User: The target is a phosphatase from Bacteroidota: MTQPIKAIIFDLDGVIIDSNPAIVAFWSHWANHYGFDLTQDMILEWVYGRKVTATIEGLFSFTTQDQQHTIKEAGYAFDAAMHPTGIEGVQEFVEALKALDFPRGVATSSHKERMEQMLQRIGLPHHFEYSITAHDVQKGKPDPEPYLKMAAKLGMEPSNCLVFEDAISGVQSAIATGMTCIGIGNQLTAQSLLNEGAKEVIENFRSLTIEDAVMLTSNGFGYQLLL

The starting design is an 87-residue minibinder: NSSSSEELSELLEGVKDEFPELVERFEEFKDEIDEGIVDYYLSKYEKGIFTKEDVLEFADYIGENYPEDVQDLLMDILILMIKKNQQ

Predicted starting complex, target first:
Amino acid sequence: MTQPIKAIIFDLDGVIIDSNPAIVAFWSHWANHYGFDLTQDMILEWVYGRKVTATIEGLFSFTTQDQQHTIKEAGYAFDAAMHPTGIEGVQEFVEALKALDFPRGVATSSHKERMEQMLQRIGLPHHFEYSITAHDVQKGKPDPEPYLKMAAKLGMEPSNCLVFEDAISGVQSAIATGMTCIGIGNQLTAQSLLNEGAKEVIENFRSLTIEDAVMLTSNGFGYQLLL
Amino acid sequence: NSSSSEELSELLEGVKDEFPELVERFEEFKDEIDEGIVDYYLSKYEKGIFTKEDVLEFADYIGENYPEDVQDLLMDILILMIKKNQQ
């Protein structure tokens, strides 16, 4: 028995682009600079899926406003110099959805310019009908606002949307709307995503196939793409 | 040295209409900037080999060696250089 869906919504970092190692390196640098180690618990709670300002508030609140400004500016420079690859299988999966004319969007905690730049670098510059970026929301993930606004842009009820997310805050955001969420994770992150309500976790987009408008995951779950 | 500062000045002159305040800030502080660091990053920029790790090394160096207003200037210039190289 398959679950019907009418749209798929993607997070950017850790879902479309394999940027998380670089993001962790960035924040590990600043943690070491200010005299502490960035632990896995800090990464899961405050780094993955978070806006820069949220990470600073969560892990670097003891720094001055001028120090925080330097971190933010270094982040913009770091992003401009970053060249991540796509998460394995993502280009083929998005192309398959495009070939079916299946509704798809991106909901990211980053700014629009960064999203566009990264999508272009991995060969997906015009592959998503709609986006929700940091500018489009008052409250970011884990607040449900980004996914609720995406559902509205798609013209879909949340119950008909499927979300791919790699971060606790993103899963929390999606689940709060009533959307189904598939986690993108590994042995270090999968249980945390399941604990937050992800229906299942897959490693990357090689873990799923689309045949006859049914998306089947390597975990044996099926999703009917309602065309 | 003076040639590296002139190359950076020429780059900034080319964007003066878009970023007049950045150019003004550079002229105010340019005598305080170590020519060696300018030469190093300008060379990497010209060769197209400037990396995200270079950003972090640069941030460490400027944080240890300059007051905050010069740090902000140098980081703003770095962002501009990276964006022009990426186009």

Where do they meet?

Expert: The binder's fourth and fifth helices lie against helical stretches of the target around A22 to Y34 and D66 to A81, reaching loop residues M82 and H83. All structures and binding effects here are computed from modelled interfaces, not measured.

User: Binder L56, in helix 4, rests against target F26, H29 and F78. Assess whether L56F damages binding.

Expert: It does; predicted binding suffers. No reliable pose emerges, perhaps because a rigid ring is too bulky among these aromatics. The starting design remains the parent, the best so far, on which each trial builds.

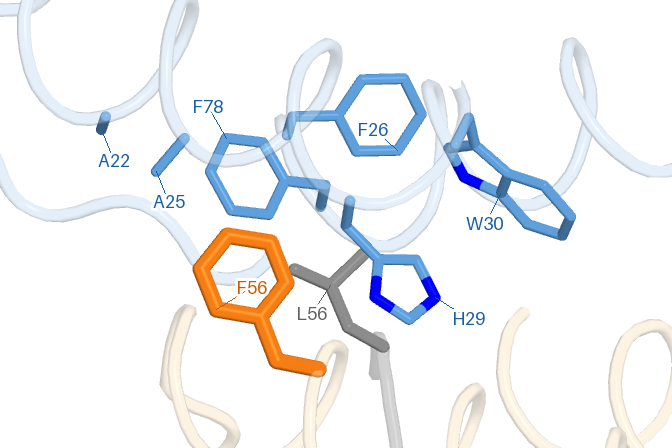
L56F near target F26, H29, W30 and F78, with the old side chain gray, the new one orange and target residues blue. These views use one predicted model apiece and draw its polar contacts as dashes; a bond that most other predictions lack is treated as absent in the text.

User: Binder K52 contacts target A22, F78, A81 and M82, while binder L78, in helix 5, grazes target A77. What is your verdict on K52R+L78K: help, hindrance or neither?

Expert: A predicted hindrance, with no dependable pose. Both new side chains are charged and would face nonpolar surface, but their effects can't be separated.

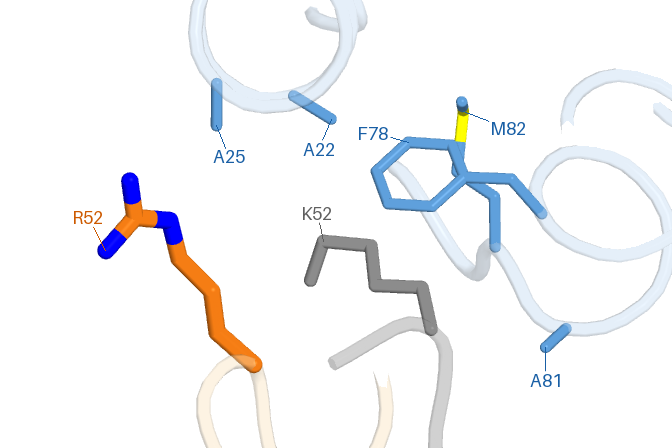
K52R near target A22, F78, A81 and M82, with the variant laid onto the parent's pose.

User: Binder D72 only brushes target H69 and T70. Tag D72K as better, worse or tie.

Expert: Worse, as modelled. The binder's placement becomes uncertain, which such light contacts don't explain.

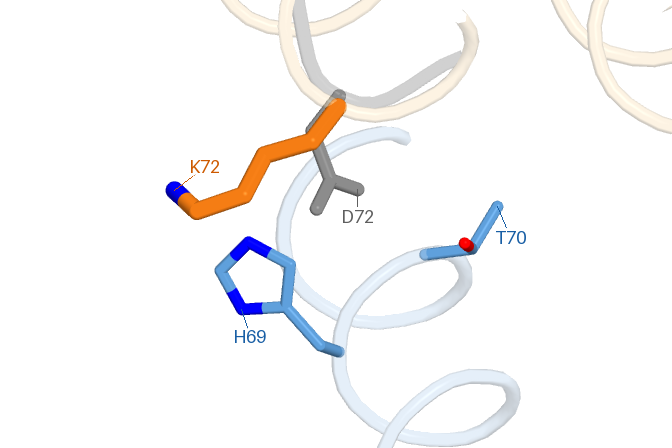
D72K near target H69 and T70, with the variant laid onto the parent's pose.

User: Binder V55 sits against target A74, A77 and F78. Does V55Y damage binding?

Expert: It does; expected binding falls, and no convincing pose appears. Target alanines let a helix approach closely, probably leaving too little room for tyrosine.

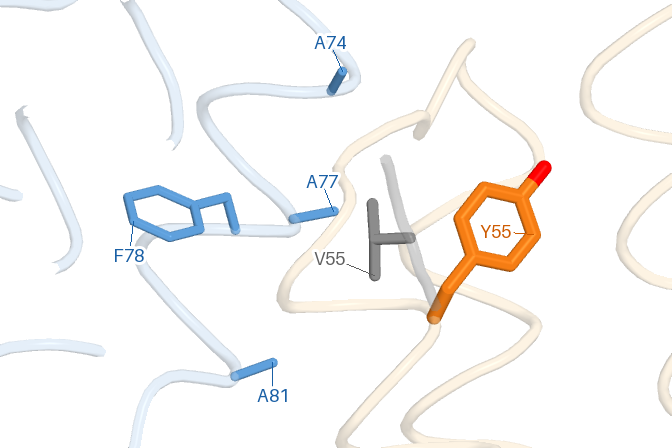
V55Y near target A74, A77, F78 and A81.

User: Binder D76 lies near the like-charged target E73, and binder I82 covers target A77, A80 and A81. Your verdict on D76Q+I82V?

Expert: A hindrance in the prediction, without a trustworthy pose. Glutamine should ease the repulsion while valine offers less nonpolar surface, but neither is tested alone.

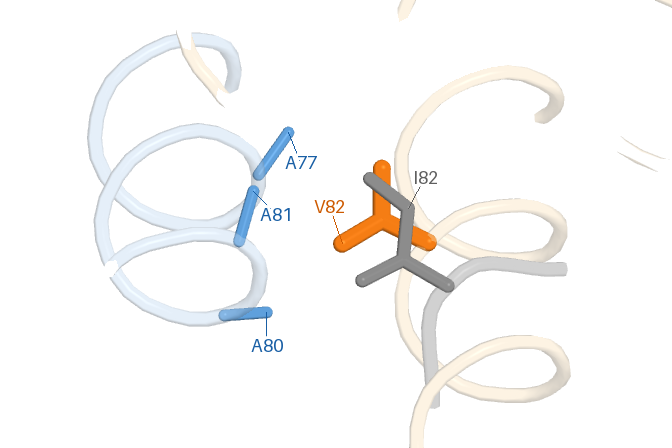
I82V near target A77, A80 and A81.

User: Binder K52 lies among target A22, F78, A81 and M82. How would you tag K52M?

Expert: Better, by prediction. Methionine keeps all four neighbours, and likely suits this greasy patch by offering lysine's reach without a charge to bury. Elsewhere, binder E68 gains contact with target H69, and binder D72 nears the like-charged target E73. This variant becomes the parent.

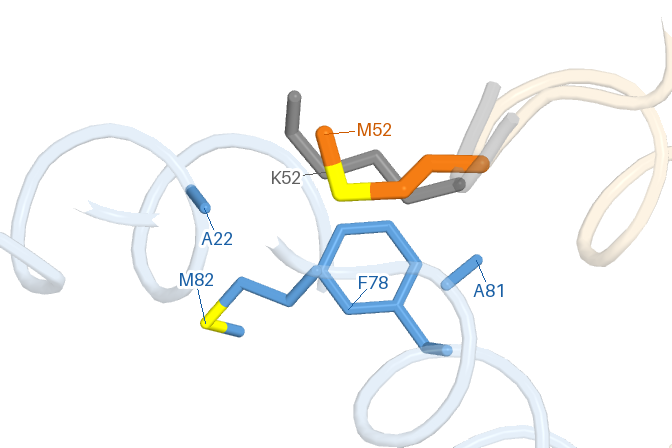
K52M near target A22, F78, A81 and M82.

User: Binder A59 touches target W30, and binder Q71 hydrogen-bonds to target T70. Assess whether A59T+Q71L damages binding.

Expert: It doesn't; predicted binding improves. T59 touches target W30 and A74, while L71 trades the hydrogen bond for packing against target T70 and E73. Binder K83 gains a salt bridge to target E113, and binder M75 loses target A74. Broader packing may explain the gain, though neither substitution can be credited alone. Both carry forward.

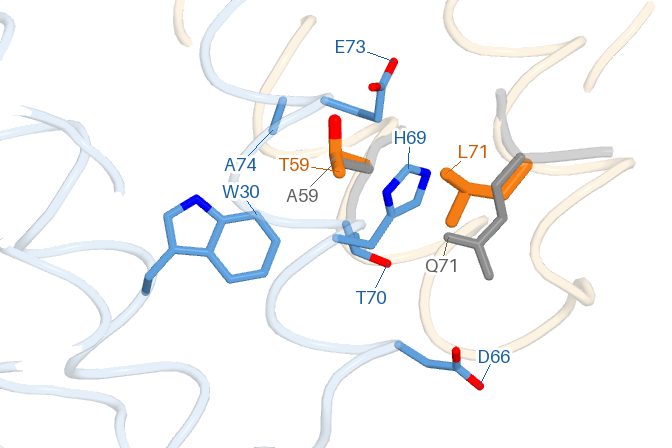
A59T+Q71L near target W30, H69, T70, E73 and A74.

User: Binder M52 contacts target A22, F78, A81 and M82, and binder L56 contacts target F26, H29 and F78. Is M52Y+L56N a help, a hindrance or neither?

Expert: A large predicted hindrance. Y52 keeps only target A22 and F78, N56 keeps only target H29, and binder D72 stops packing against target H69. Thinner coverage of the hydrophobic patch is the likely cause, and either substitution could contribute.

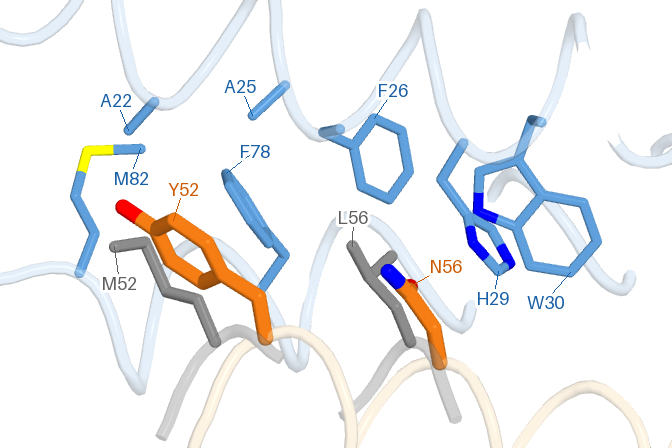
M52Y+L56N near target A22, F26, H29, F78 and M82.

User: Binder T59 meets target W30 and A74. Binder D72 now touches and hydrogen-bonds to target H69, close to target E73. Tag T59D+D72V.

Expert: Far worse, computationally, with no credible pose. Aspartate would put a charge against nonpolar residues, and valine can't make the side-chain hydrogen bond. Either might be responsible.

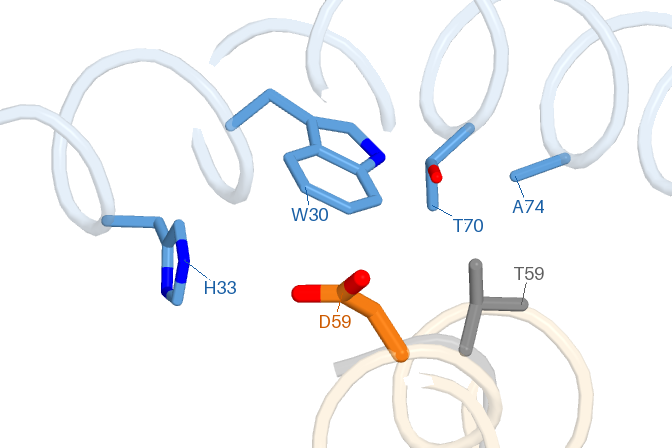
T59D near target W30, H33, T70 and A74.

User: Binder E68 leans on target H69, near the like-charged target D66. Does E68D damage binding?

Expert: It does; modelled binding suffers. D68 merely skims target D66 and Q67, and binder L71 loses target E73. The shorter side chain seems unable to reach the histidine, yet keeps the negative charge.

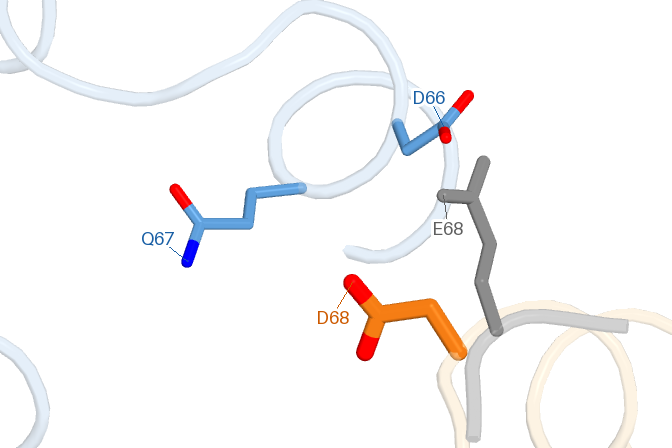
E68D near target D66 and Q67, with the old binder laid onto the new pose.

User: Binder D76 is still near target E73, and binder L78 now rests on target A77. Your verdict on D76Q+L78W?

Expert: A major hindrance, as predicted, and the pose is unresolved. Tryptophan may crowd the interface, but D76Q appears in both this and an earlier losing pair, so it can't be cleared.

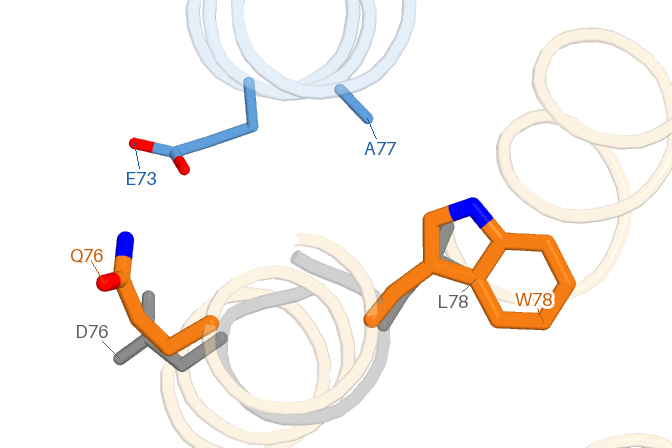
D76Q+L78W near target E73 and A77.

User: Binder L56 bridges target F26, H29 and F78. Which tag does L56A get?

Expert: Far worse, in the prediction. Alanine just grazes target H29, and binder V55 also loses target F78. With phenylalanine losing too, this spot appears to need leucine's intermediate size and nonpolar character.

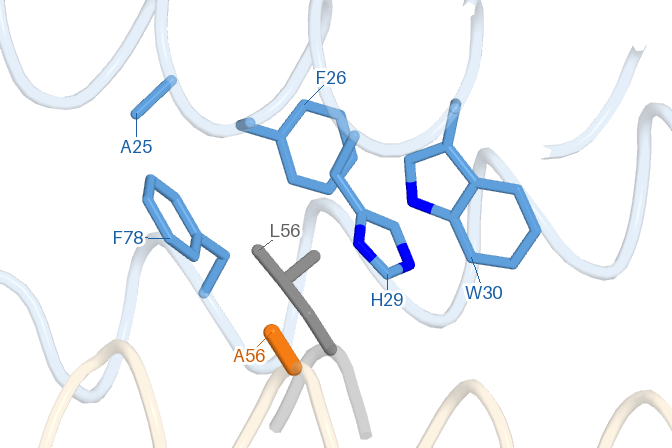
L56A near target F26, H29, W30 and F78.

User: Binder I82 now lies on target A80 and A81. Assess whether I82T damages binding.

Expert: It does; predicted binding weakens. Threonine touches the same alanines, but its smaller, more polar side chain probably covers their methyl groups less well.

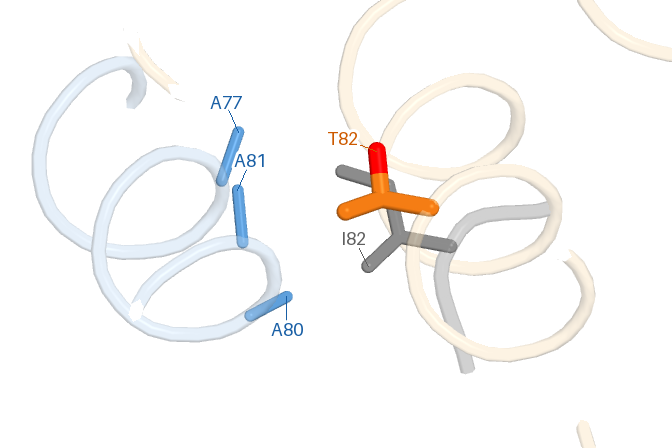
I82T near target A77, A80 and A81.

User: Binder M75, in helix 5, touches target E73. Would M75I help, hinder or do neither?

Expert: A predicted help. Isoleucine keeps that contact, while binder T59 loses target W30, so the contacts don't explain the gain. A stiffer side chain might hold the packing steadier. M75I joins the parent.

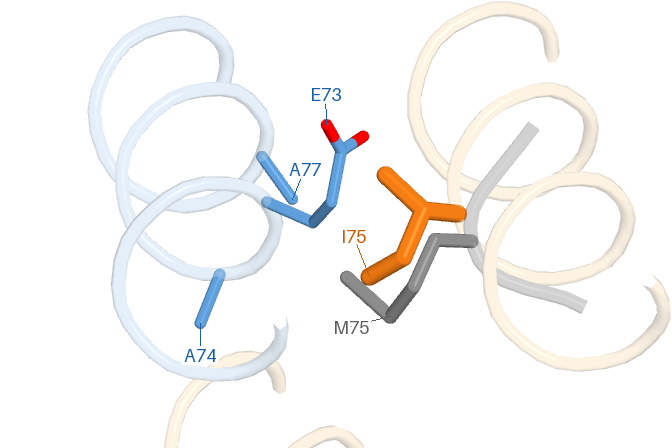
M75I near target E73, A74 and A77.

User: Binder T51, in the loop before helix 4, scarcely reaches target A81. Tag T51V.

Expert: Worse, as computed. Valine makes no consistent target contact. Threonine's hydroxyl may cap the start of the binder's helix, which valine can't do, though the contacts don't establish that.

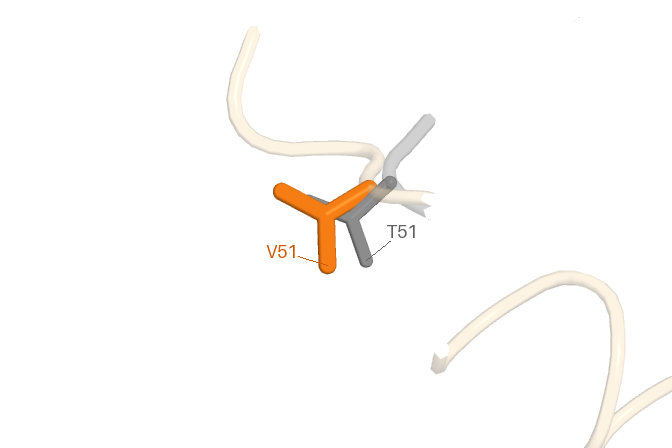
T51V, with no target residue close enough to be drawn.

User: Binder D60, in helix 4, now lies against target H29 and H33. Does D60T damage binding?

Expert: It doesn't; expected binding improves. T60 hydrogen-bonds to target H29 and stays against H33. Aspartate made such a bond in the starting design but not in the parent, so a neutral hydroxyl may fit this arrangement better. D60T is kept.

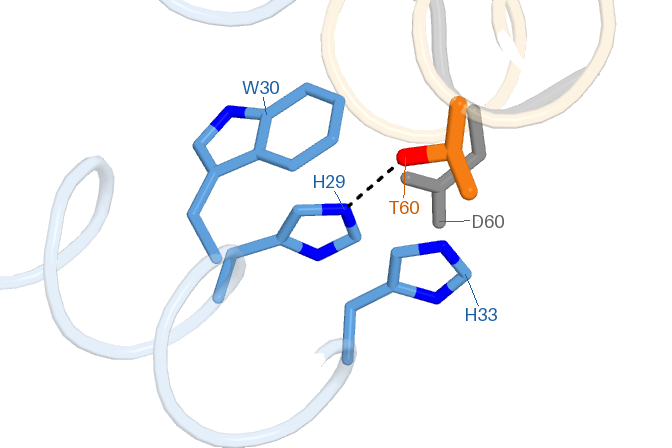
D60T near target H29, W30 and H33.

User: Which design comes out best overall?

Expert: The one carrying K52M+A59T+D60T+Q71L+M75I, which has a confidently modelled interface and is predicted to bind far better than the start: NSSSSEELSELLEGVKDEFPELVERFEEFKDEIDEGIVDYYLSKYEKGIFTMEDVLEFTTYIGENYPEDVLDLLIDILILMIKKNQQ

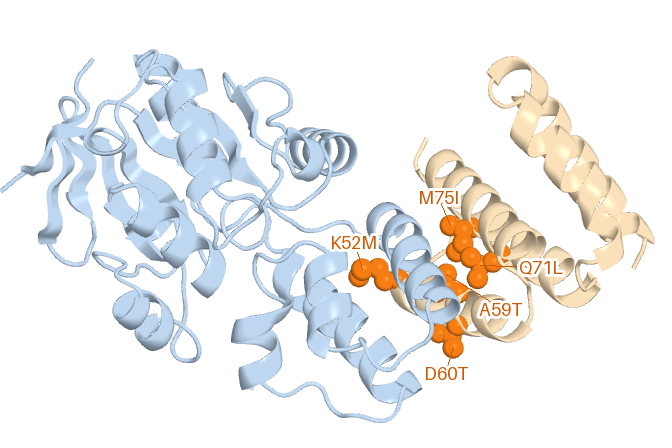
The whole final complex, with the target pale blue, the binder pale orange and side chains that differ from the start as orange spheres.

User: What does this target want from a binder?

Expert: The predictions favor moderately sized nonpolar side chains around target F78: methionine at binder position 52, valine at 55 and leucine at 56. Along helix 5, they favor isoleucine at 75, facing target E73, and at 82, over target A80 and A81. Binder T59 and L71 are supported as a pair, and binder L78 and I79 cover target A77, though neither is varied alone.

At the edges, the favored design meets target histidines with polar groups. Binder T60 hydrogen-bonds to H29, E64 to H33, D72 to H69, and Q86 to H83, although E64 and Q86 are never varied. The long glutamate at binder 68 and the loop threonine at 51 are also worth keeping.

The predictions disfavor aromatic rings at binder 55 and 56, shrinking 56 or 68, a polar residue at 82, and lysine at 52 or 72. Binder acids near target E73 look like easy repairs, yet no variant replacing D72 or D76 improves predicted binding.